# Binder variants against a Micromonospora N-acetyltransferase

Target, an N-acetyltransferase from Micromonospora: MNNSLPVERARWCDIADIAELVADSLARDPIGAWLVPDERCRRDVLTTVARIWTEHALLFGEAYLLNDRSAAAVWFHRNGPIPPPTGYGERLAVACGDHLDRFIQLNDVLGTHRPAGPHNHLAFFAVTPSPRPISRAATLLASSNAWMDRGLLPAYTEATTTADRDLYVRHGYVSHEPFTLPDGTTAYPMWRNPGRRRPRYRSASSDTTPACQ

Starting minibinder: EIVEYALEQIEMLNKMGGDDAYYFQAQVTVIALEEIADEKEAKEFLKKAKKIMGGKFEKDYFLAKARLVYRFPEFDLDEEEIEKELKKLEKLLD

Structure prediction before any mutation:
């Protein structure tokens, strides 16, 4: 029993599906209810926020989907100052209404614990609660880590459950000193050093190292 | 949709300036171009992007920076494949 689902690099047309996956995942977490206490609008607000950041990640990072669209990973390449999403405050205010301060507060807390140096940041990692979500998560994480390692920057993420922390540890992440999110959830900073750069397909004389590696 | 967002980001990057700004502008342009199927629309997008970048836009420099952007997701492609994609971009710049 080893049916690995292909992992695909997301395109712009995939953003809506990724945003729904991320919003559904956040809505199942206590942090989602803290961010948007009004259940009537929670899903729509979370989807709008996830869409804004996923759009931005496709320009300043990468996103990946399982081929059956049951899991998504959204990465930022933080190898230089990334500009803010254009219209973010206006779009967020329209979507969030009175909830804007909570999104700002969460972002400030996460920013305090994010690494200062260059890194690839796994900002959102969402898996449907279908059978064997751990196997699907492992497939997506292994594939996206392999792609991120090619950039020769460390990977960083936050685990919010011990099960997620243990999954990341099995994939070469090291858990650092935990901290508390505004809703009381314990978050574990997780770090992964890249492997050695793979040899290029061609000779070294034709090799050019990208700036974002 | 992506065209408008990409142009807004290129504009913001132009105002920010700095050595990283042109790299990110090339990155945004190449990524947005991958989403535009129609050649006429792609040429119009490039025209607008070049206008925003103004005197900082140099065709050969743009192609060199675009090569770096293509490397990341398609690093396993050999240099012939990368040069093929860059020739497509060069044709659009004409």
């Amino acid at each position: 029993m080893n049916n690995s689902l292909p992992v695909e690099r997301a395109r712009w047309c995939d953003i809506a599906d990724i945003a729904e996956l991320v919003a559904d995942s956040l809505a199942r977490d206590p942090i989602g209810a803290w961010l948007v206490p009004d259940e009537r609008c929670r899903r729509d607000v979370l989807t709008t926020v996830a869409r804004i950041w996923t759009e931005h990640a496709l320009l300043f990072g990468e996103a990946y989907l399982l081929n059956d669209r049951s899991a998504a990973a959204v990465w930022f390449h933080r190898n230089g100052p990334i500009p803010p999403p254009t219209g973010y405050g206006e779009r967020l205010a329209v979507a969030c209404g009175d909830h804007l301060d909570r999104f700002i507060q969460l972002n400030d807390v996460l920013g305090t614990h994010r690494p200062a140096g260059p890194h690839n940041h796994l900002a959102f990692f969402a898996v449907t609660p279908s059978p064997r979500p751990i196997s699907r998560a492992a497939t997506l994480l292994a594939s996206s880590n392999a792609w991120m390692d090619r950039g020769l920057l460390p990977a960083y993420t936050e685990a919010t459950t011990t099960a997620d922390r243990d999954l990341y540890v099995r994939h070469g992440y090291v858990s650092h000193e935990p901290f508390t999110l505004p809703d009381g959830t314990t978050a574990y900073p997780m770090w992964r050093n890249p492997g050695r750069r793979r040899p290029r397909y061609r000779s070294a004389s034709s090799d050019t190292t990208p700036a974002c590696q | 949709e992506i065209v408008e967002y990409a142009l807004e980001q290129i504009e913001m990057l132009n105002k920010m300036g700095g050595d990283d700004a042109y790299y990110f502008q090339a990155q945004v342009t190449v990524i947005a171009l991958e989403e535009i199927a129609d050649e006429k629309e792609a040429k119009e997008f490039l025209k607008k992007a070049k206008k925003i970048m103004g005197g900082k836009f140099e065709k050969d420099y743009f192609l060199a920076k675009a090569r770096l952007v293509y490397r990341f997701p398609e690093f396993d492609l050999d240099e012939e494949e990368i040069e093929k994609e860059l020739k497509k971009l060069e044709k659009l710049l004409d």

All structures and binding effects described here are computed, and none has been measured.

## Helix 2 and the loop around binder position 74

What do D20Y and E34K do together? In the binder's helix 2, D20 only grazes target G80 and P81, while the backbone of E34 hydrogen-bonds to target R11.

Predicted binding is stronger, and this variant becomes the parent, the design on which further edits are made. The binder settles differently, with Y20 lying against target G80 and P81 and K34 making no lasting contact. An aromatic ring plausibly covers a glycine-proline loop better than a short, charged side chain, though the round does not separate the two edits.

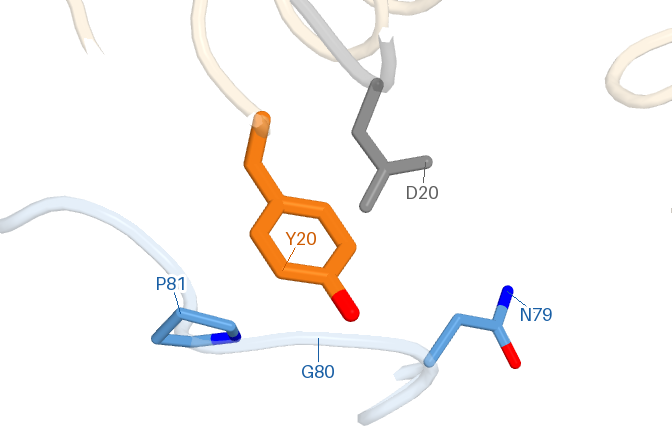
D20Y beside target N79, G80 and P81, with the old side chain in gray, the new one in orange and target residues in blue. In every panel, a dashed line is a polar contact in that particular model; the text follows the consensus of the predictions, so the two can differ.

How does the parent respond to M12F with E74D? Binder M12 rests on target P84. Binder E74 lies against target R9 and E62 and bonds to both through its backbone, with its negative charge close to that of E62.

The pair weakens predicted binding and is dropped. F12 reaches target P84 and T86, while D74 trades the old backbone bonds for a hydrogen bond to target H77 and remains near E62. Binder F24 also loses target F60. The shorter acid may keep the repulsion while giving up useful contacts, but the bulkier F12 could share the blame.

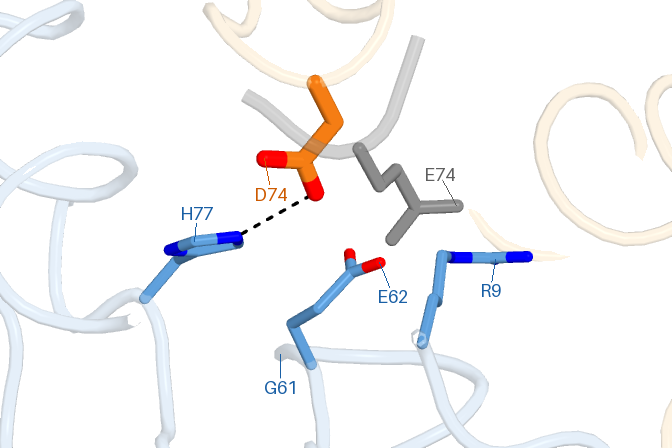
E74D with target R9, G61, E62 and H77.

What about E74I alone? It replaces the same binder glutamate, which sits against target R9 and the like-charged E62.

Predicted binding is stronger, so I74 joins the parent. Isoleucine still nestles against both target residues and keeps the backbone hydrogen bond to E62. It probably relieves the charge repulsion while covering the nonpolar stems of their side chains.

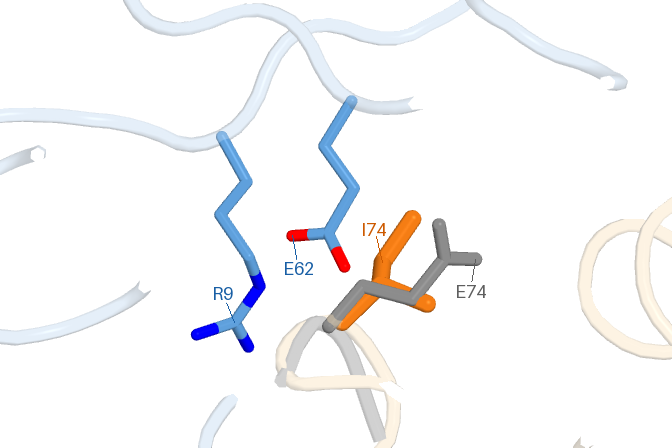
E74I near target R9 and E62, with the old binder overlaid on the new pose.

## Helix 1 and its surroundings

What follows from combining Y5F, I74L, D76Y and L77Y? Binder Y5 touches target W12, H56 and L59 and hydrogen-bonds to H56, while I74 meets target R9 and E62. Binder D76 rests on target W147 and forms salt bridges with R150 and R200. Binder L77 has no regular partner.

Predicted binding is far weaker, and the parent stands. In an altered pose, F5 lacks the bond to target H56, and Y76 contacts target W147 and R150 without either salt bridge. L74 stays by target R9 and E62, and Y77 remains unengaged. The lost polar interactions are a likely cost, although no single edit is isolated.

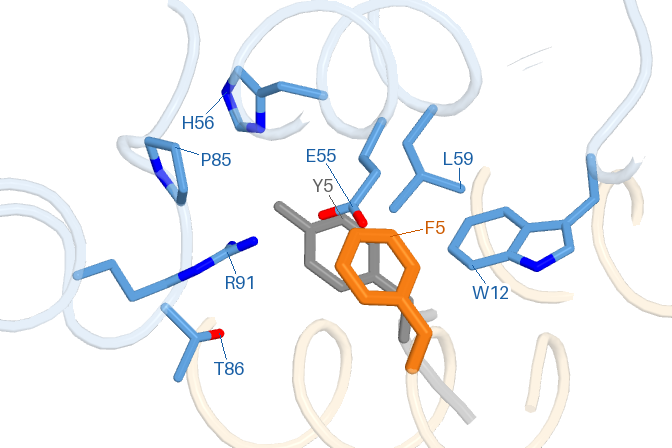
Y5F among target W12, E55, H56, L59, P85, T86 and R91.

Does E1G make a difference? The binder's first residue only brushes target W12.

Predicted binding is essentially unchanged, and the edit is not kept in this round. Glycine brushes W12 just as lightly, suggesting that the glutamate side chain contributes little.

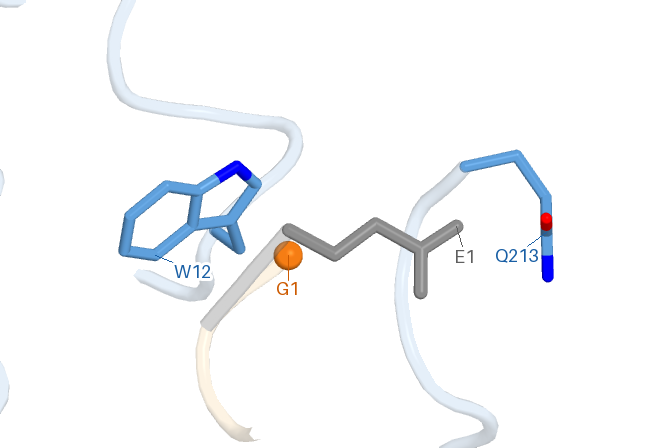
E1G with target W12 and Q213.

## Around target L59, F60 and the proline-rich loop

What is the effect of L13G? Binder L13 extends from helix 1 to rest against target P83.

The variant has weaker predicted binding and is set aside. G13 no longer holds any target residue, and binder F24 loses touch with target P81 and I82. Removing leucine probably loosens a shared nonpolar cluster, and glycine may also destabilize the helix.

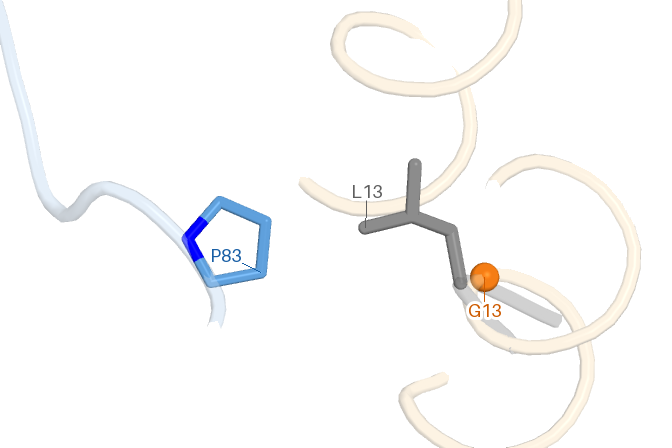
L13G next to target P83.

How does F24L fare? The ring of binder F24 spans target F60, P81, I82 and P83.

Predicted binding stays about level, and the parent keeps F24. Leucine contacts only target F60, while binder Y20 gains target N79. A nonpolar contact with F60 may be most of what this position needs to supply.

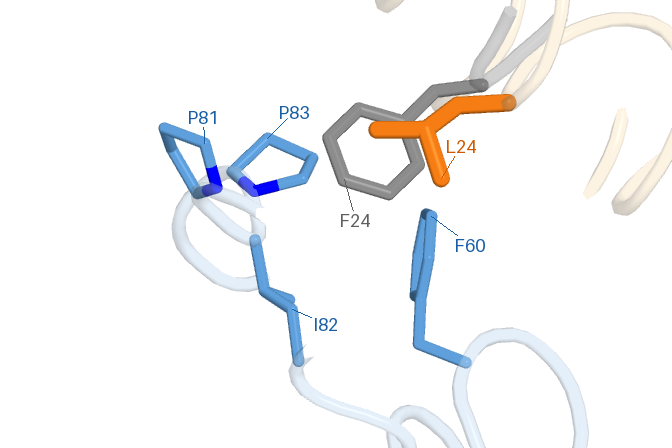
F24L with target F60, P81, I82 and P83.

What happens with V3S, Y23Q, K34I and I74E? Binder V3 and K34 have no consistent target partners, Y23 skims target N79, and I74 lies against target R9 and E62.

Together they make predicted binding weaker, and none is retained. The binder repositions, with S3 and Q23 unengaged and I34 just reaching target R11. E74 forms a salt bridge with target R9. Since isoleucine outperforms glutamate when position 74 is edited alone, its removal is a likely cause even with that new bridge.

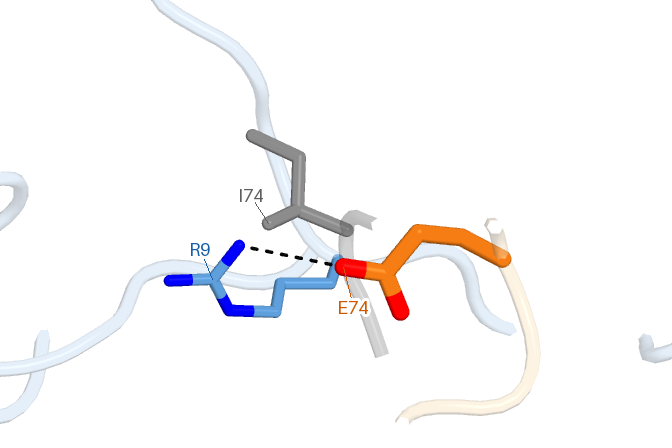
I74E beside target R9, with the old binder superimposed on the new pose.

Where do E1Y and Q27V lead? Binder E1 has only glancing contact with target W12, whereas Q27 hydrogen-bonds to the backbone of target L59.

Predicted binding comes out weaker, leaving the parent as it is. Y1 now leans on target W12, but V27 hardly reaches target L59 and F60. Valine's short side chain cannot donate a hydrogen bond, and that loss may outweigh anything the tyrosine adds.

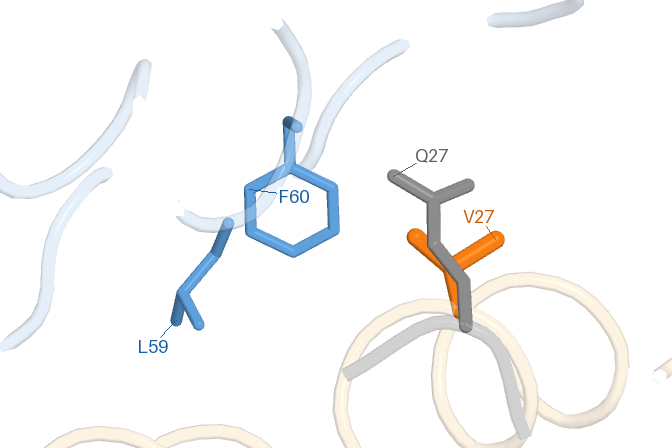
Q27V near target L59 and F60.

What does E8P do? Binder E8 sits in helix 1, against target T86.

With proline, predicted binding is weaker, so E8 stays. P8 still meets target T86, but neighboring binder Q9 loses target L59. Proline lacks the backbone NH that supports a helix, so local distortion is a reasonable explanation.

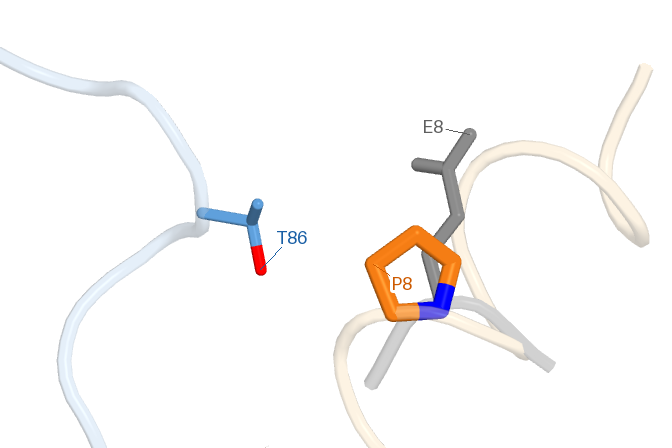
E8P beside target T86.

How do Q9L and V28H act as a pair? Binder Q9 touches target L59 and hydrogen-bonds to T86, and binder V28 fits against target L59 and F60.

Predicted binding is much weaker, and both edits are discarded. The variant cannot be placed reliably on the target, so there are no new contacts to explain the result. A larger, polar histidine may fit poorly on L59 and F60, and leucine cannot make glutamine's side-chain hydrogen bond.

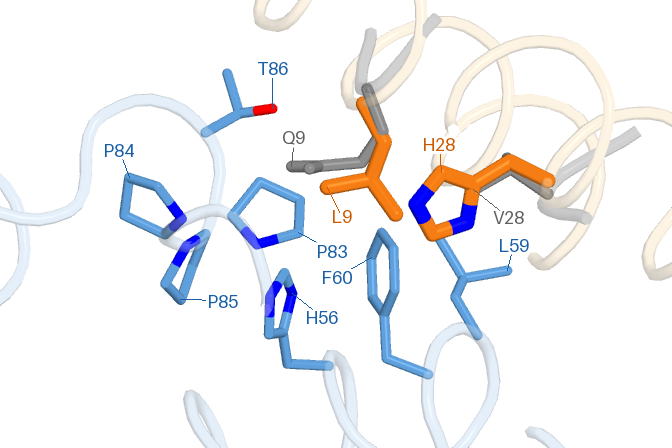
Q9L and V28H, overlaid on the earlier design's pose, with target H56, L59, F60, P83, P84, P85 and T86.

And Q9H with I31W? Binder Q9 and I31 both contact target L59, with Q9 also bonding to target T86.

The result is far weaker predicted binding, and the parent is retained. H9 touches target H56, L59, P85 and T86 and bonds to the T86 backbone. W31 meets target L59 and H77 and bonds to the backbones of L58 and G61. Meanwhile, binder P73 loses target E62 and W147, and binder D76 also loses W147. The larger rings may pry that binder loop away despite their own added contacts.

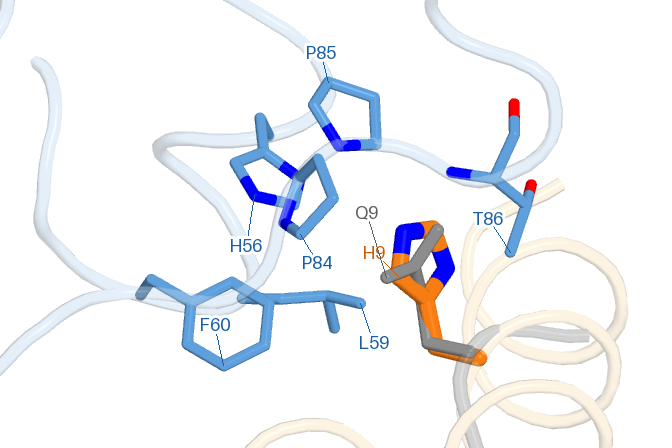
Q9H among target H56, L59, F60, P84, P85 and T86.

What comes of L13A? This edit again replaces the binder leucine that rests on target P83.

Predicted binding is weaker, and L13 remains. Alanine falls short of the target, while binder Y20 loses target G80 and binder F24 loses target I82. Because alanine suits helices well, the missing nonpolar bulk is the likelier common explanation for this result and that of L13G.

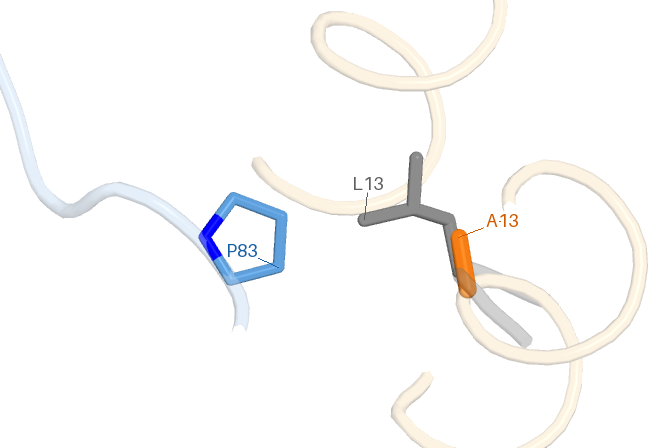
L13A next to target P83.

## Target R9, G61 and H77

What is the combined effect of E1G, F24L, Q27R and K34E? Binder E1 grazes target W12, and F24 covers target F60 and P81 through P83. Binder Q27 bonds to the backbone of target L59, and K34 has no settled contact.

Predicted binding is stronger, and all four edits pass into the parent. R27 hydrogen-bonds to the backbones of both target L59 and G61, and E34 forms a salt bridge with target R9. G1 still grazes target W12, and L24 keeps target F60. Since E1G and F24L each change little alone, arginine's longer reach and the new charge pair are the likelier contributors, though neither is tested separately.

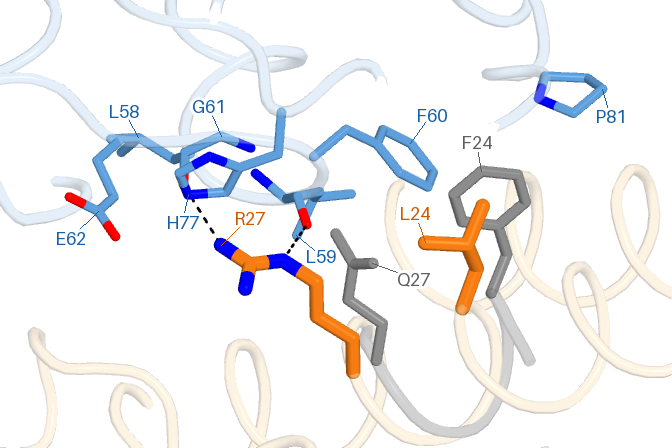
F24L and Q27R with target L58, L59, F60, G61, E62, H77 and P81.

How does this parent take Q9D, E34R, E35M and P73A? Binder Q9 contacts target L59 and F60 and bonds to the P84 backbone. Binder E34 pairs with target R9, E35 lies along target R11 and W12, and P73 rests on target R150.

Predicted binding becomes far weaker, so none of these edits carries forward. The binder moves, and its Y5 loses both target L59 and the bond to H56. D9 keeps target F60 and bonds to T86, M35 meets target W12 and L58, and A73 only skims target E62 and H77. R34 puts a positive charge near target R9. That repulsion and an acid beside nonpolar F60 are plausible costs, but their shares are unknown.

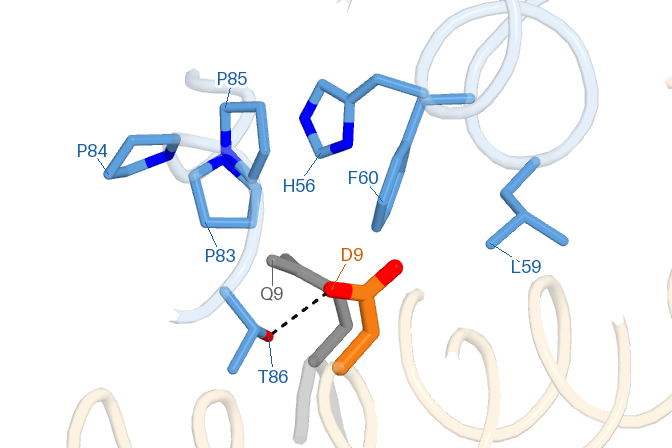
Q9D among target H56, L59, F60, P83, P84, P85 and T86.

What do E34L and F72Y bring? Binder E34 holds the salt bridge with target R9, and F72 sits against target H77.

There is no clear change in predicted binding, and the parent stays. L34 makes only faint contact with target R9 and R11, while Y72 keeps target H77 and adds a hydrogen bond to it. Either the salt bridge matters little or the new interactions offset its loss.

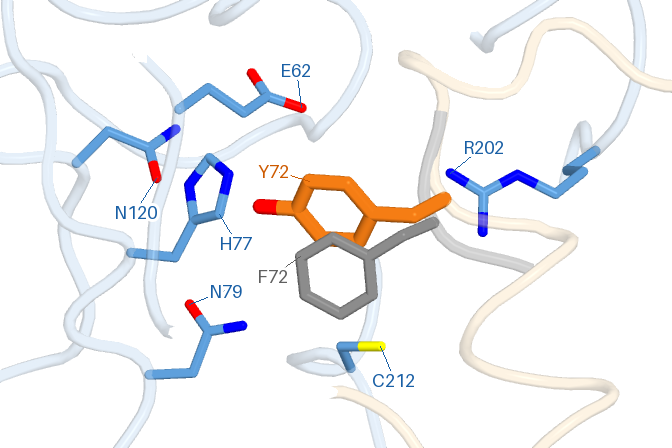
F72Y with target E62, H77, N79, N120, R202 and C212.

## The whole interface

The best design overall comes from the round combining E1G, F24L, Q27R and K34E, and its predicted binding is far stronger than that of the start. It differs from the start by E1G, D20Y, F24L, Q27R and E74I, with position 34 back at glutamate, and its interface is modelled with confidence.

Final sequence: GIVEYALEQIEMLNKMGGDYAYYLQARVTVIALEEIADEKEAKEFLKKAKKIMGGKFEKDYFLAKARLVYRFPIFDLDEEEIEKELKKLEKLLD

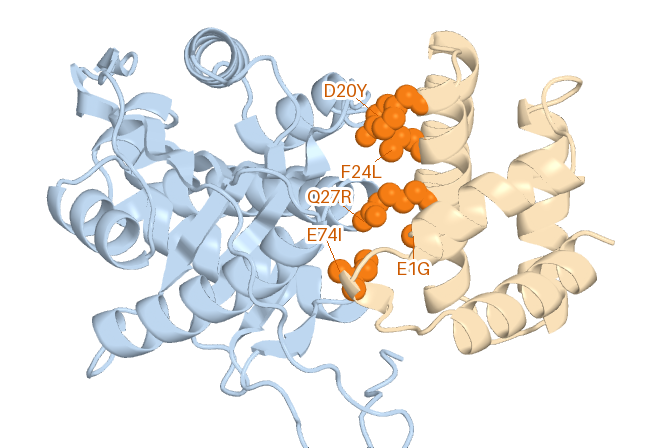
The final complex, with the target in pale blue, the binder in pale orange and side chains that differ from the start as orange spheres.

The predictions favor a binder that covers target L59 and F60 with moderately sized nonpolar side chains, here L13, L24, V28 and I31. Position 13 needs enough length to reach target P83, whereas position 24 accepts leucine or phenylalanine. At the edges, the favored designs place aromatic Y20 on target G80 and P81 and uncharged I74 against target R9 and E62.

Around that center, the predictions favor well-placed polar groups: binder Y5 bonding to target H56, Q9 reaching the target's proline-rich loop, and R27 bonding to the backbone of target L59 and G61. These preferences rest on combined edits and are less certain. Binder E34 complements target R9 but appears replaceable.

The predictions argue against very small residues at binder position 13, proline at 8 and an acid at 74. With less certainty about each individual edit, they also disfavor bulky rings at 28 or 31, valine at 27, replacing Q9, removing the polar groups of Y5 and D76, and putting arginine at 34 beside target R9.